# Side-chain edits in a minibinder against the photosystem I assembly protein Ycf3

The starting design was an 86-residue minibinder that lay across a largely helical surface of its target, Ycf3 from Chlorodendraceae.

Target sequence: MSKNNNFVDQAFTVIADVLLKVLPISNREKSAFTYYREGMDAQEEGEYSEALYNYYEALRLEVDPYDRSFIYYNLAIVYTRIGDYDRALKYYFQTLEIQPSIPQALNNVAVIFHRRGEQAIETGDLRKANIFFDKAGDYWREAVRVLPNKYIAAENWLKMTGRNEKI

Starting binder sequence: MSDDDDDDRSRRSFAADAGADAIFSALLSSGFTPSEARRLVSHLILIRRRRSPSSPKPRYEYLEFARAFFRALANGDDDDAAAAFA

Co-folded model of the target and the binder:
Amino acid sequence: MSKNNNFVDQAFTVIADVLLKVLPISNREKSAFTYYREGMDAQEEGEYSEALYNYYEALRLEVDPYDRSFIYYNLAIVYTRIGDYDRALKYYFQTLEIQPSIPQALNNVAVIFHRRGEQAIETGDLRKANIFFDKAGDYWREAVRVLPNKYIAAENWLKMTGRNEKI
Amino acid sequence: MSDDDDDDRSRRSFAADAGADAIFSALLSSGFTPSEARRLVSHLILIRRRRSPSSPKPRYEYLEFARAFFRALANGDDDDAAAAFA
Repeated sequence: MSKNNNFVDQAFTVIADVLLKVLPISNREKSAFTYYREGMDAQEEGEYSEALYNYYEALRLEVDPYDRSFIYYNLAIVYTRIGDYDRALKYYFQTLEIQPSIPQALNNVAVIFHRRGEQAIETGDLRKANIFFDKAGDYWREAVRVLPNKYIAAENWLKMTGRNEKI
Repeated sequence: MSDDDDDDRSRRSFAADAGADAIFSALLSSGFTPSEARRLVSHLILIRRRRSPSSPKPRYEYLEFARAFFRALANGDDDDAAAAFA
């Protein structure tokens, strides 16, 4: 039987509800879990103000650095979606400090630097553009190294610009 | 070769985890096949075993994996979602 988005949402709800019941966690941890899940739901619906509120509430309650890194990661994605690239990079860097090899975080950082490079071209600042493209290349090379054949557009861009080899 | 014994031991180990049993039963009740339910629960057990014994139990990693897993099932992509943790 084929699956659809309604089935996916139902399945996710089932798993989230069961996890909340069976995990041997404190009431604080249950509250953080619930905020995180509601942040995920709001993010999926494009309700970014609600997503931020829920993720910040989860972050206020969460103490374990590894678990905080998941919250940082989703905050970065939400800020990317709303166009606040400075805050997005802040939270991606906090994510990567704790989990250095998340391919999607590395790719998303590269995309932001690539966008800055393109903006610098539009203003005629080719030296600044090249600095940003070099940064994008650094992060894309790492993303491709960690997960080959996933980021095809990045691999092509690295080849086309002569950035596919480091050093 | 003890390949059959390893499969039996894996099945019994899988079924002995009380949290895993609850998740498996809930998935079956929601209309998932036993194969789909087994694949999801096996990965959740693997995620749990990767954490240091002194670390809190995974919570957000479970949610993130579950959402990715169901998206892959909806798209008909069994291999990429089940194999990738990135």

The binder's fourth helix supplied most of the contacts, with Tyr60, Leu63, Arg67 and Phe70 facing the target. The preceding loop reached the target's acidic Glu62 and Asp67, while the second and third helices met its Ile15. All structures and binding effects described here came from computation, not measurement. Each step edited the running best and was compared with it.

## 1. p.Arg59Lys and p.Tyr60Phe

Next to the starting design, the variant with p.Arg59Lys and p.Tyr60Phe was predicted to bind better. In the binder's loop, Lys59 preserved the salt bridges to target Glu62 and Asp67. On the fourth helix, Phe60 gave up the tyrosine's hydrogen bond to target Glu62, but stayed against Tyr36, Phe70 and Ile71 and also reached Ala32. These nonpolar neighbours may have suited a ring without a hydroxyl, although neither edit was tested alone. Both were carried forward.

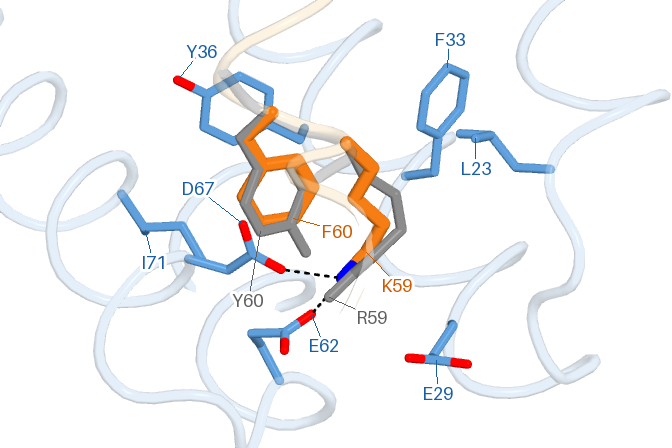
Edits p.Arg59Lys and p.Tyr60Phe, with old side chains in gray, new ones in orange and target residues, including Tyr36, Glu62 and Asp67, in blue. Throughout, dashed lines are the polar contacts of just the one model drawn; the text goes by what most predictions agree on, which may be fewer bonds.

## 2. p.Glu64Gln and p.Ala83Leu

The p.Glu64Gln and p.Ala83Leu mutant looked like an improvement in the model. Gln64, on the binder's fourth helix, retained the glutamate's hydrogen bonds to target Tyr36 and Asn74, so a neutral amide appeared sufficient there. Binder loop position 83 made no lasting contact with either side chain. Elsewhere, binder Arg51 paired with target Asp67. The source of the gain remained uncertain, and both edits were kept.

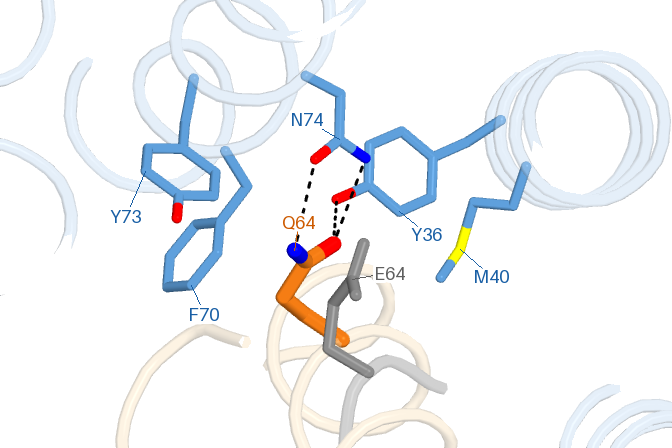
Edit p.Glu64Gln beside target Tyr36, Phe70 and Asn74.

## 3. p.Ile23Val and p.Ser52Pro

Predicted binding improved with p.Ile23Val and p.Ser52Pro. On the binder's second helix, the shorter Val23 still touched target Val18 but no longer Leu19. In the loop, where Ser52 had lacked a stable contact, Pro52 rested against target Tyr66, as binder Ser55 now did too. Proline restricts the backbone and sits well against aromatic rings, which may have outweighed the lost contact. The pair entered the running best.

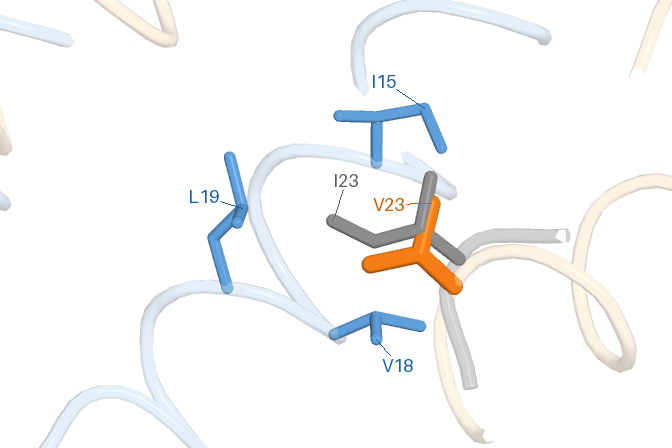
Edit p.Ile23Val near target Ile15, Val18 and Leu19.

## 4. p.Asn75Asp and p.Asp79Glu

When p.Asn75Asp and p.Asp79Glu were modelled, the complex was essentially unaffected. Neither binder position, on the fourth helix and in the following loop respectively, engaged the target persistently before or after. The added charge and length probably had nothing to act on. The running best stood.

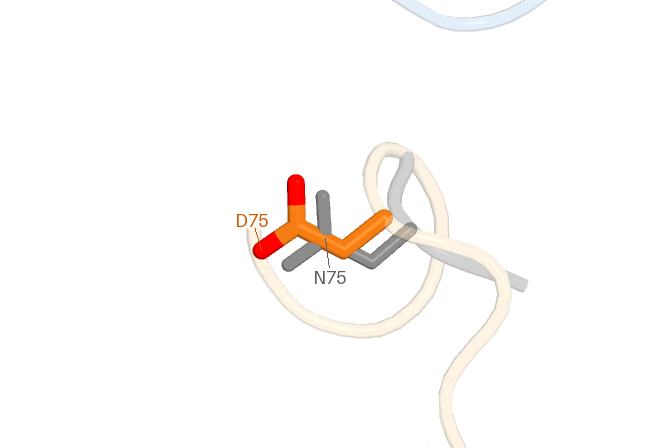
Edit p.Asn75Asp, with no target residue close enough to be drawn.

## 5. p.Glu61Ala and p.Phe70Val

With p.Glu61Ala and p.Phe70Val included, the binder was expected to underperform the running best. Both lay on its fourth helix. Ala61 still touched target Phe70, as the glutamate had. The binder's own Phe70 had covered target Val8, Ala11, Phe12 and Ile15, whereas valine reached only Val8 and Ala11. Binder Leu63 also lost contact with target Met40. An underfilled hydrophobic patch was a plausible cause, though the edit at 61 may have contributed. Neither was kept.

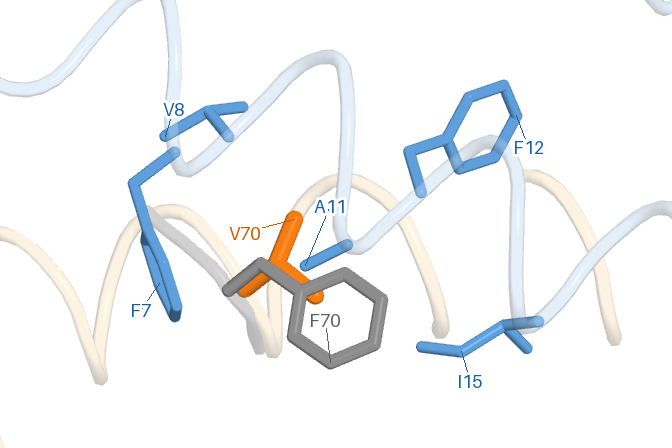
Edit p.Phe70Val facing target Val8, Ala11, Phe12 and Ile15.

## 6. p.Ser30Ala and p.Glu61Ala

Relative to the running best, the p.Ser30Ala and p.Glu61Ala variant had weaker predicted binding. Position 30, on the binder's second helix, only grazed target Val14 in either form. Ala61 touched target Tyr66 as well as Phe70, while binder Arg51 lost its hold on Tyr66 and Asp67. The recurrence of p.Glu61Ala cast suspicion on that edit without isolating it. The pair was dropped.

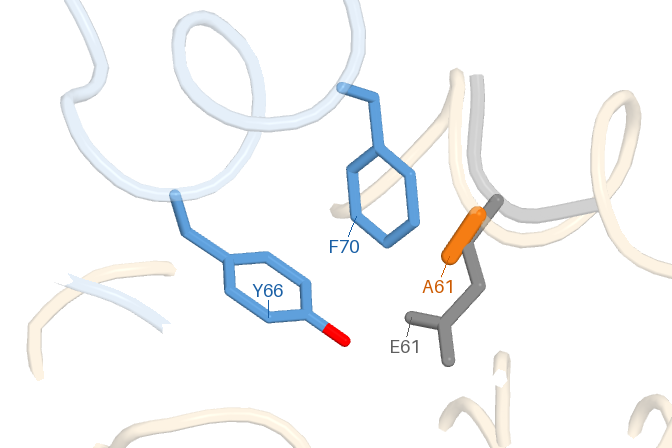
Edit p.Glu61Ala beside target Tyr66 and Phe70.

## 7. p.Asn75Asp and p.Gly76Asp

In the model, the p.Asn75Asp and p.Gly76Asp mutant amounted to neither gain nor loss. Both positions, where the binder's fourth helix gave way to a loop, remained without lasting target contacts, although binder Ala82 now met target Lys150. Extra negative charge again seemed tolerated here, and the running best was unchanged.

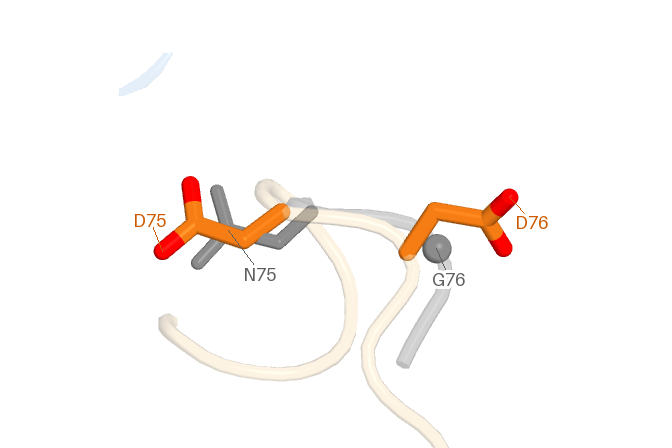
Edits p.Asn75Asp and p.Gly76Asp, with no target residue near enough to show.

## 8. p.Pro58Lys and p.Arg67Lys

Computed binding worsened sharply with p.Pro58Lys and p.Arg67Lys. On the binder's fourth helix, Arg67 had formed salt bridges with target Asp41 and Glu44 and a hydrogen bond to the Met40 backbone. Lysine lost these, retaining only its packing with Phe12 and Met40, presumably because an amine could not reproduce the spread of a guanidinium group. In the loop, Pro58 had brushed target Leu23, whereas Lys58 lay against Tyr66, displacing or replacing the contacts of binder Arg51 and Pro52. Either edit could have been costly, and both were discarded.

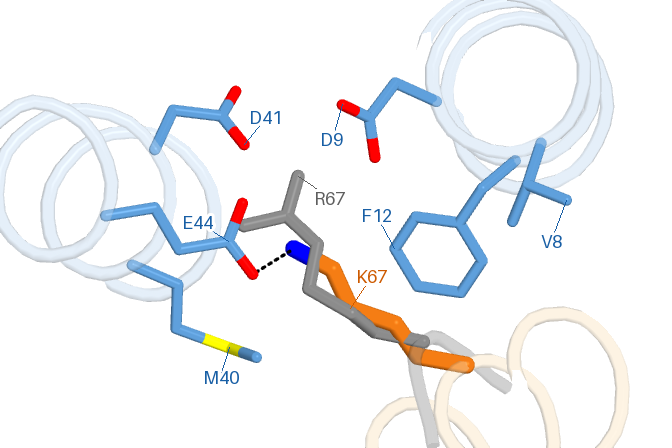
Edit p.Arg67Lys near target Phe12, Met40, Asp41 and Glu44.

## 9. p.Ala26Ser and p.Pro58Ser

Modelling p.Ala26Ser with p.Pro58Ser gave a strongly destabilized complex. Ala26, on the binder's second helix, had sat against target Val18, whereas the more polar serine only skimmed Val14 and Val18. Ser58, like the earlier lysine, met target Tyr66, and binder Arg51 lost its salt bridge to Asp67. Both replacements of Pro58 had thus accompanied large predicted losses, suggesting that the proline shaped the loop. Neither edit was retained.

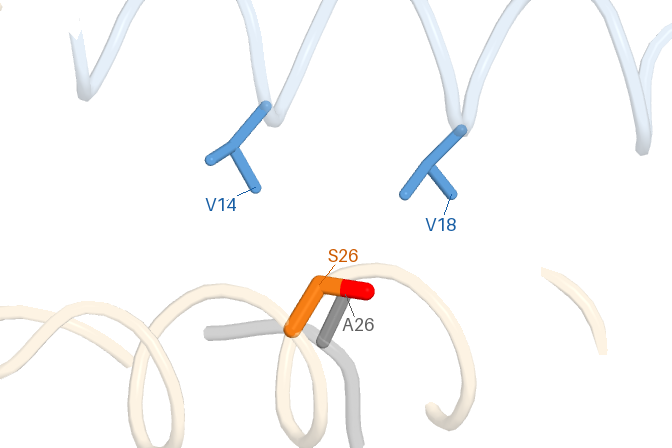
Edit p.Ala26Ser beside target Val14 and Val18.

## 10. p.Glu61Val and p.Phe85Val

A binder carrying p.Glu61Val and p.Phe85Val was expected to track the running best closely. Near the binder's C-terminus, Phe85 had contacted target Phe70, Tyr73 and Ile102, but valine made only glancing contact with Phe70 and Gln99. Val61 added target Tyr66 to its existing contact with Phe70, and the backbone of binder residues 59 and 60 hydrogen-bonded to target Asp67 as the Arg51 salt bridge disappeared. Gains and losses may have cancelled. The edits were not adopted.

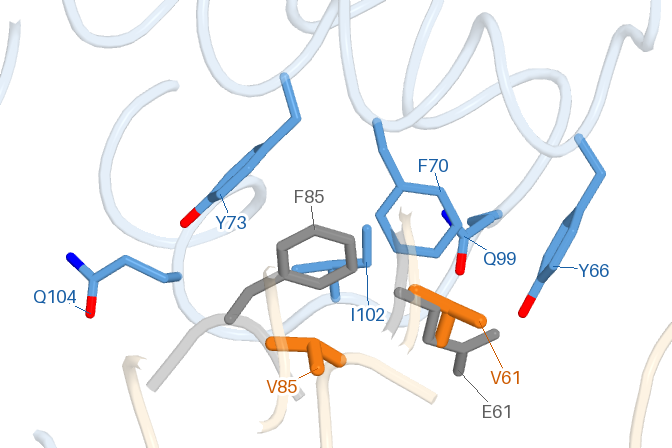
Edits p.Glu61Val and p.Phe85Val among target Tyr66, Phe70, Tyr73 and Ile102.

## 11. p.Arg51Ile and p.Lys57Asp

Compared with the running best, the p.Arg51Ile and p.Lys57Asp variant was predicted to bind far worse. It could not be placed reliably on the target, so its contacts were unknown. In the binder's loop, Arg51 had paired with target Asp67, and Lys57 had lightly touched Pro24 and Asp67. Removing both positive charges and adding a negative one beside an acidic surface probably introduced repulsion. The pair was set aside.

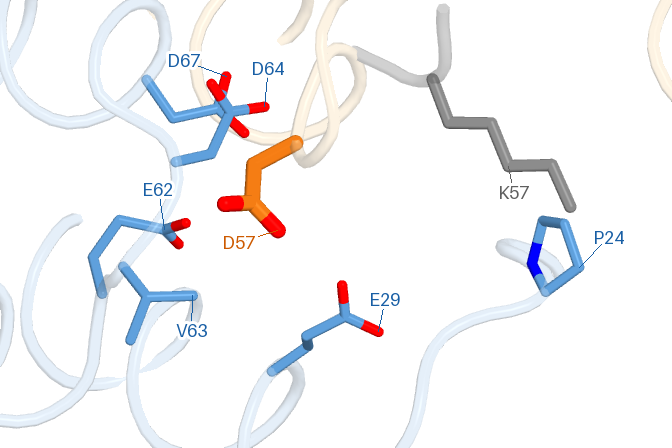
Edit p.Lys57Asp, laid onto the earlier design's pose, near target Pro24, Glu62, Asp64 and Asp67.

## 12. p.Pro52Ile and p.Glu61Met

The p.Pro52Ile and p.Glu61Met mutant appeared to be a setback in the prediction. Binder Ile52 maintained the proline's contact with target Tyr66, and Met61 touched both Tyr66 and Phe70. Binder Arg51 lost Tyr66 and Asp67, but it had done so in step 10 without a net penalty, so the contacts did not explain the result. A more flexible loop was one possibility. Neither edit was kept.

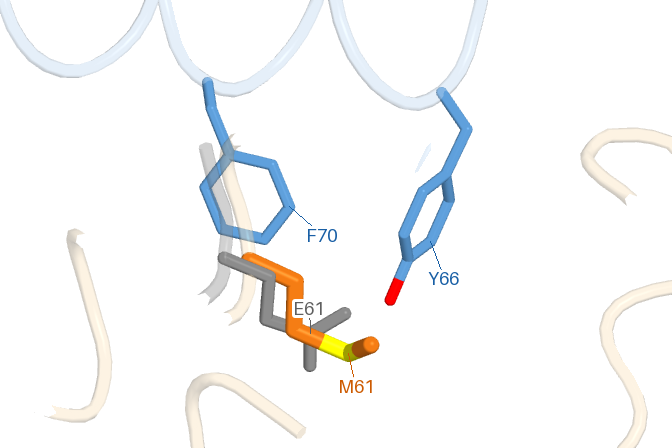
Edit p.Glu61Met beside target Tyr66 and Phe70.

## 13. p.Leu63Trp and p.Arg71Ala

Predicted binding fell steeply with p.Leu63Trp and p.Arg71Ala. No dependable binding arrangement emerged. On the binder's fourth helix, Leu63 had occupied a pocket lined by target Phe12, Ala16, Phe33, Tyr36, Arg37 and Met40, for which tryptophan was probably too bulky. Alanine at 71 also removed the charge that had paired with target Glu44. Both edits were dropped.

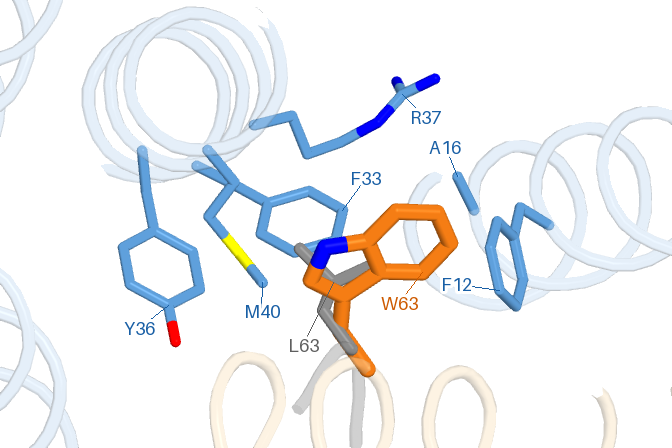
Edit p.Leu63Trp among target Phe12, Phe33, Tyr36 and Met40.

## 14. p.Ser55Arg and p.Leu63Phe

When p.Ser55Arg and p.Leu63Phe were modelled, the complex was markedly destabilized. Binder Phe63 retained target Phe12, Ala16 and Phe33 and gained Leu19, but lost Tyr36, Arg37 and Met40, suggesting that the ring could not sit as leucine had. In the loop, Arg55 stayed against target Tyr66 but lacked the serine's hydrogen bond to Asp64. The two effects could not be separated, and the running best remained.

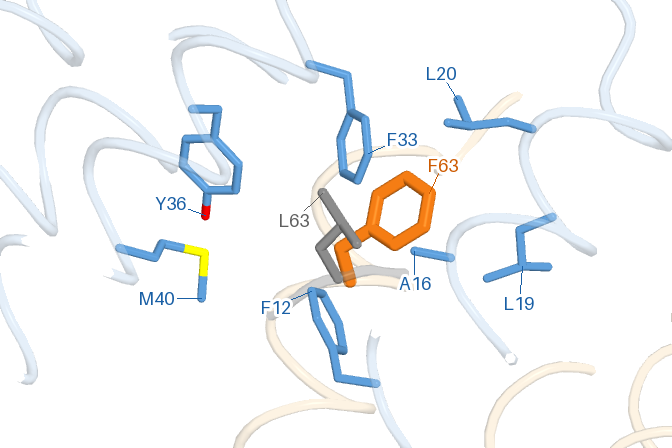
Edit p.Leu63Phe among target Phe12, Leu19, Phe33 and Tyr36.

## 15. p.Lys57Val and p.Arg71Gln

With p.Lys57Val and p.Arg71Gln present, the binder was expected to roughly match the running best. Binder Val57 replaced the lysine's faint contacts with nonpolar packing against target Leu23, Pro24 and Ile25. Gln71 lost the salt bridge to target Glu44 and only grazed Val8. The new packing may have compensated. Neither positive charge appeared indispensable, which shifted suspicion in step 13 toward the tryptophan. The edits were not carried forward.

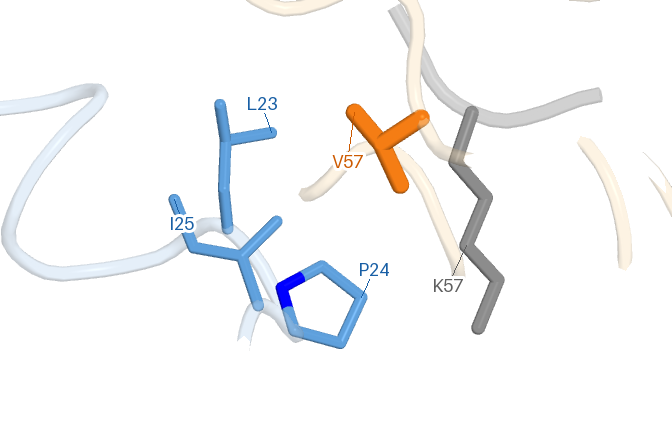
Edit p.Lys57Val beside target Leu23, Pro24 and Ile25.

## 16. p.Leu63Arg and p.Gln64Lys

Against the running best, the p.Leu63Arg and p.Gln64Lys variant had far weaker predicted binding. Its position on the target could not be established. Binder Arg63 would have brought a charge into the largely hydrophobic leucine pocket, and Lys64 may have been unable to reproduce the glutamine's hydrogen bonds to target Tyr36 and Asn74. Neither edit was kept.

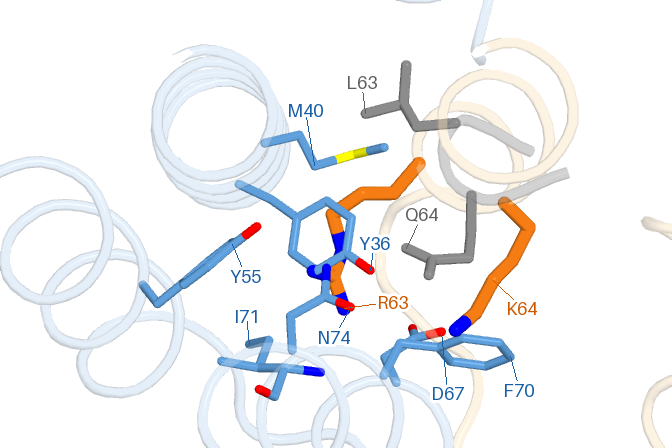
Edits p.Leu63Arg and p.Gln64Lys, laid onto the earlier design's pose, near target Tyr36, Met40 and Asn74.

## The resulting design and the target's preferences

The best design was that of step 3, combining p.Ile23Val, p.Ser52Pro, p.Arg59Lys, p.Tyr60Phe, p.Glu64Gln and p.Ala83Leu. It was predicted to bind far better than the start, with a confidently modelled interface.

Final binder sequence: MSDDDDDDRSRRSFAADAGADAVFSALLSSGFTPSEARRLVSHLILIRRRRPPSSPKPKFEYLQFARAFFRALANGDDDDAALAFA

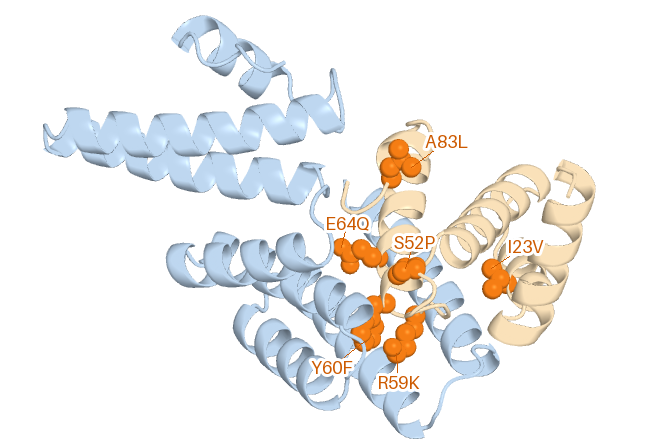
The final complex, with the target in pale blue, the binder in pale orange and side chains that differ from the start as orange spheres.

Although edits were always paired, the predictions consistently favored a hydrophobic face on the binder's fourth helix: Phe60 against target Tyr36 and Ile71, Leu63 in the pocket by Phe12 and Phe33, and the large ring of binder Phe70 over target Val8 to Ile15. Around this face, they favored binder Gln64 for hydrogen bonds to target Tyr36 and Asn74, and binder Arg67 for the target's Asp41 and Glu44. In the binder's loop, they favored prolines at 52 and 58 and positive charge, notably Lys59, toward target Glu62 and Asp67. Small nonpolar residues at binder positions 23 and 26 suited target Val18.

The predictions disfavored aromatic or charged replacements for binder Leu63, shrinking its Phe70, exchanging its Arg67 for lysine, removing its prolines and making its loop more acidic. Replacing binder Glu61 never accompanied a gain, while acidic edits at binder positions 75, 76 and 79 made little predicted difference.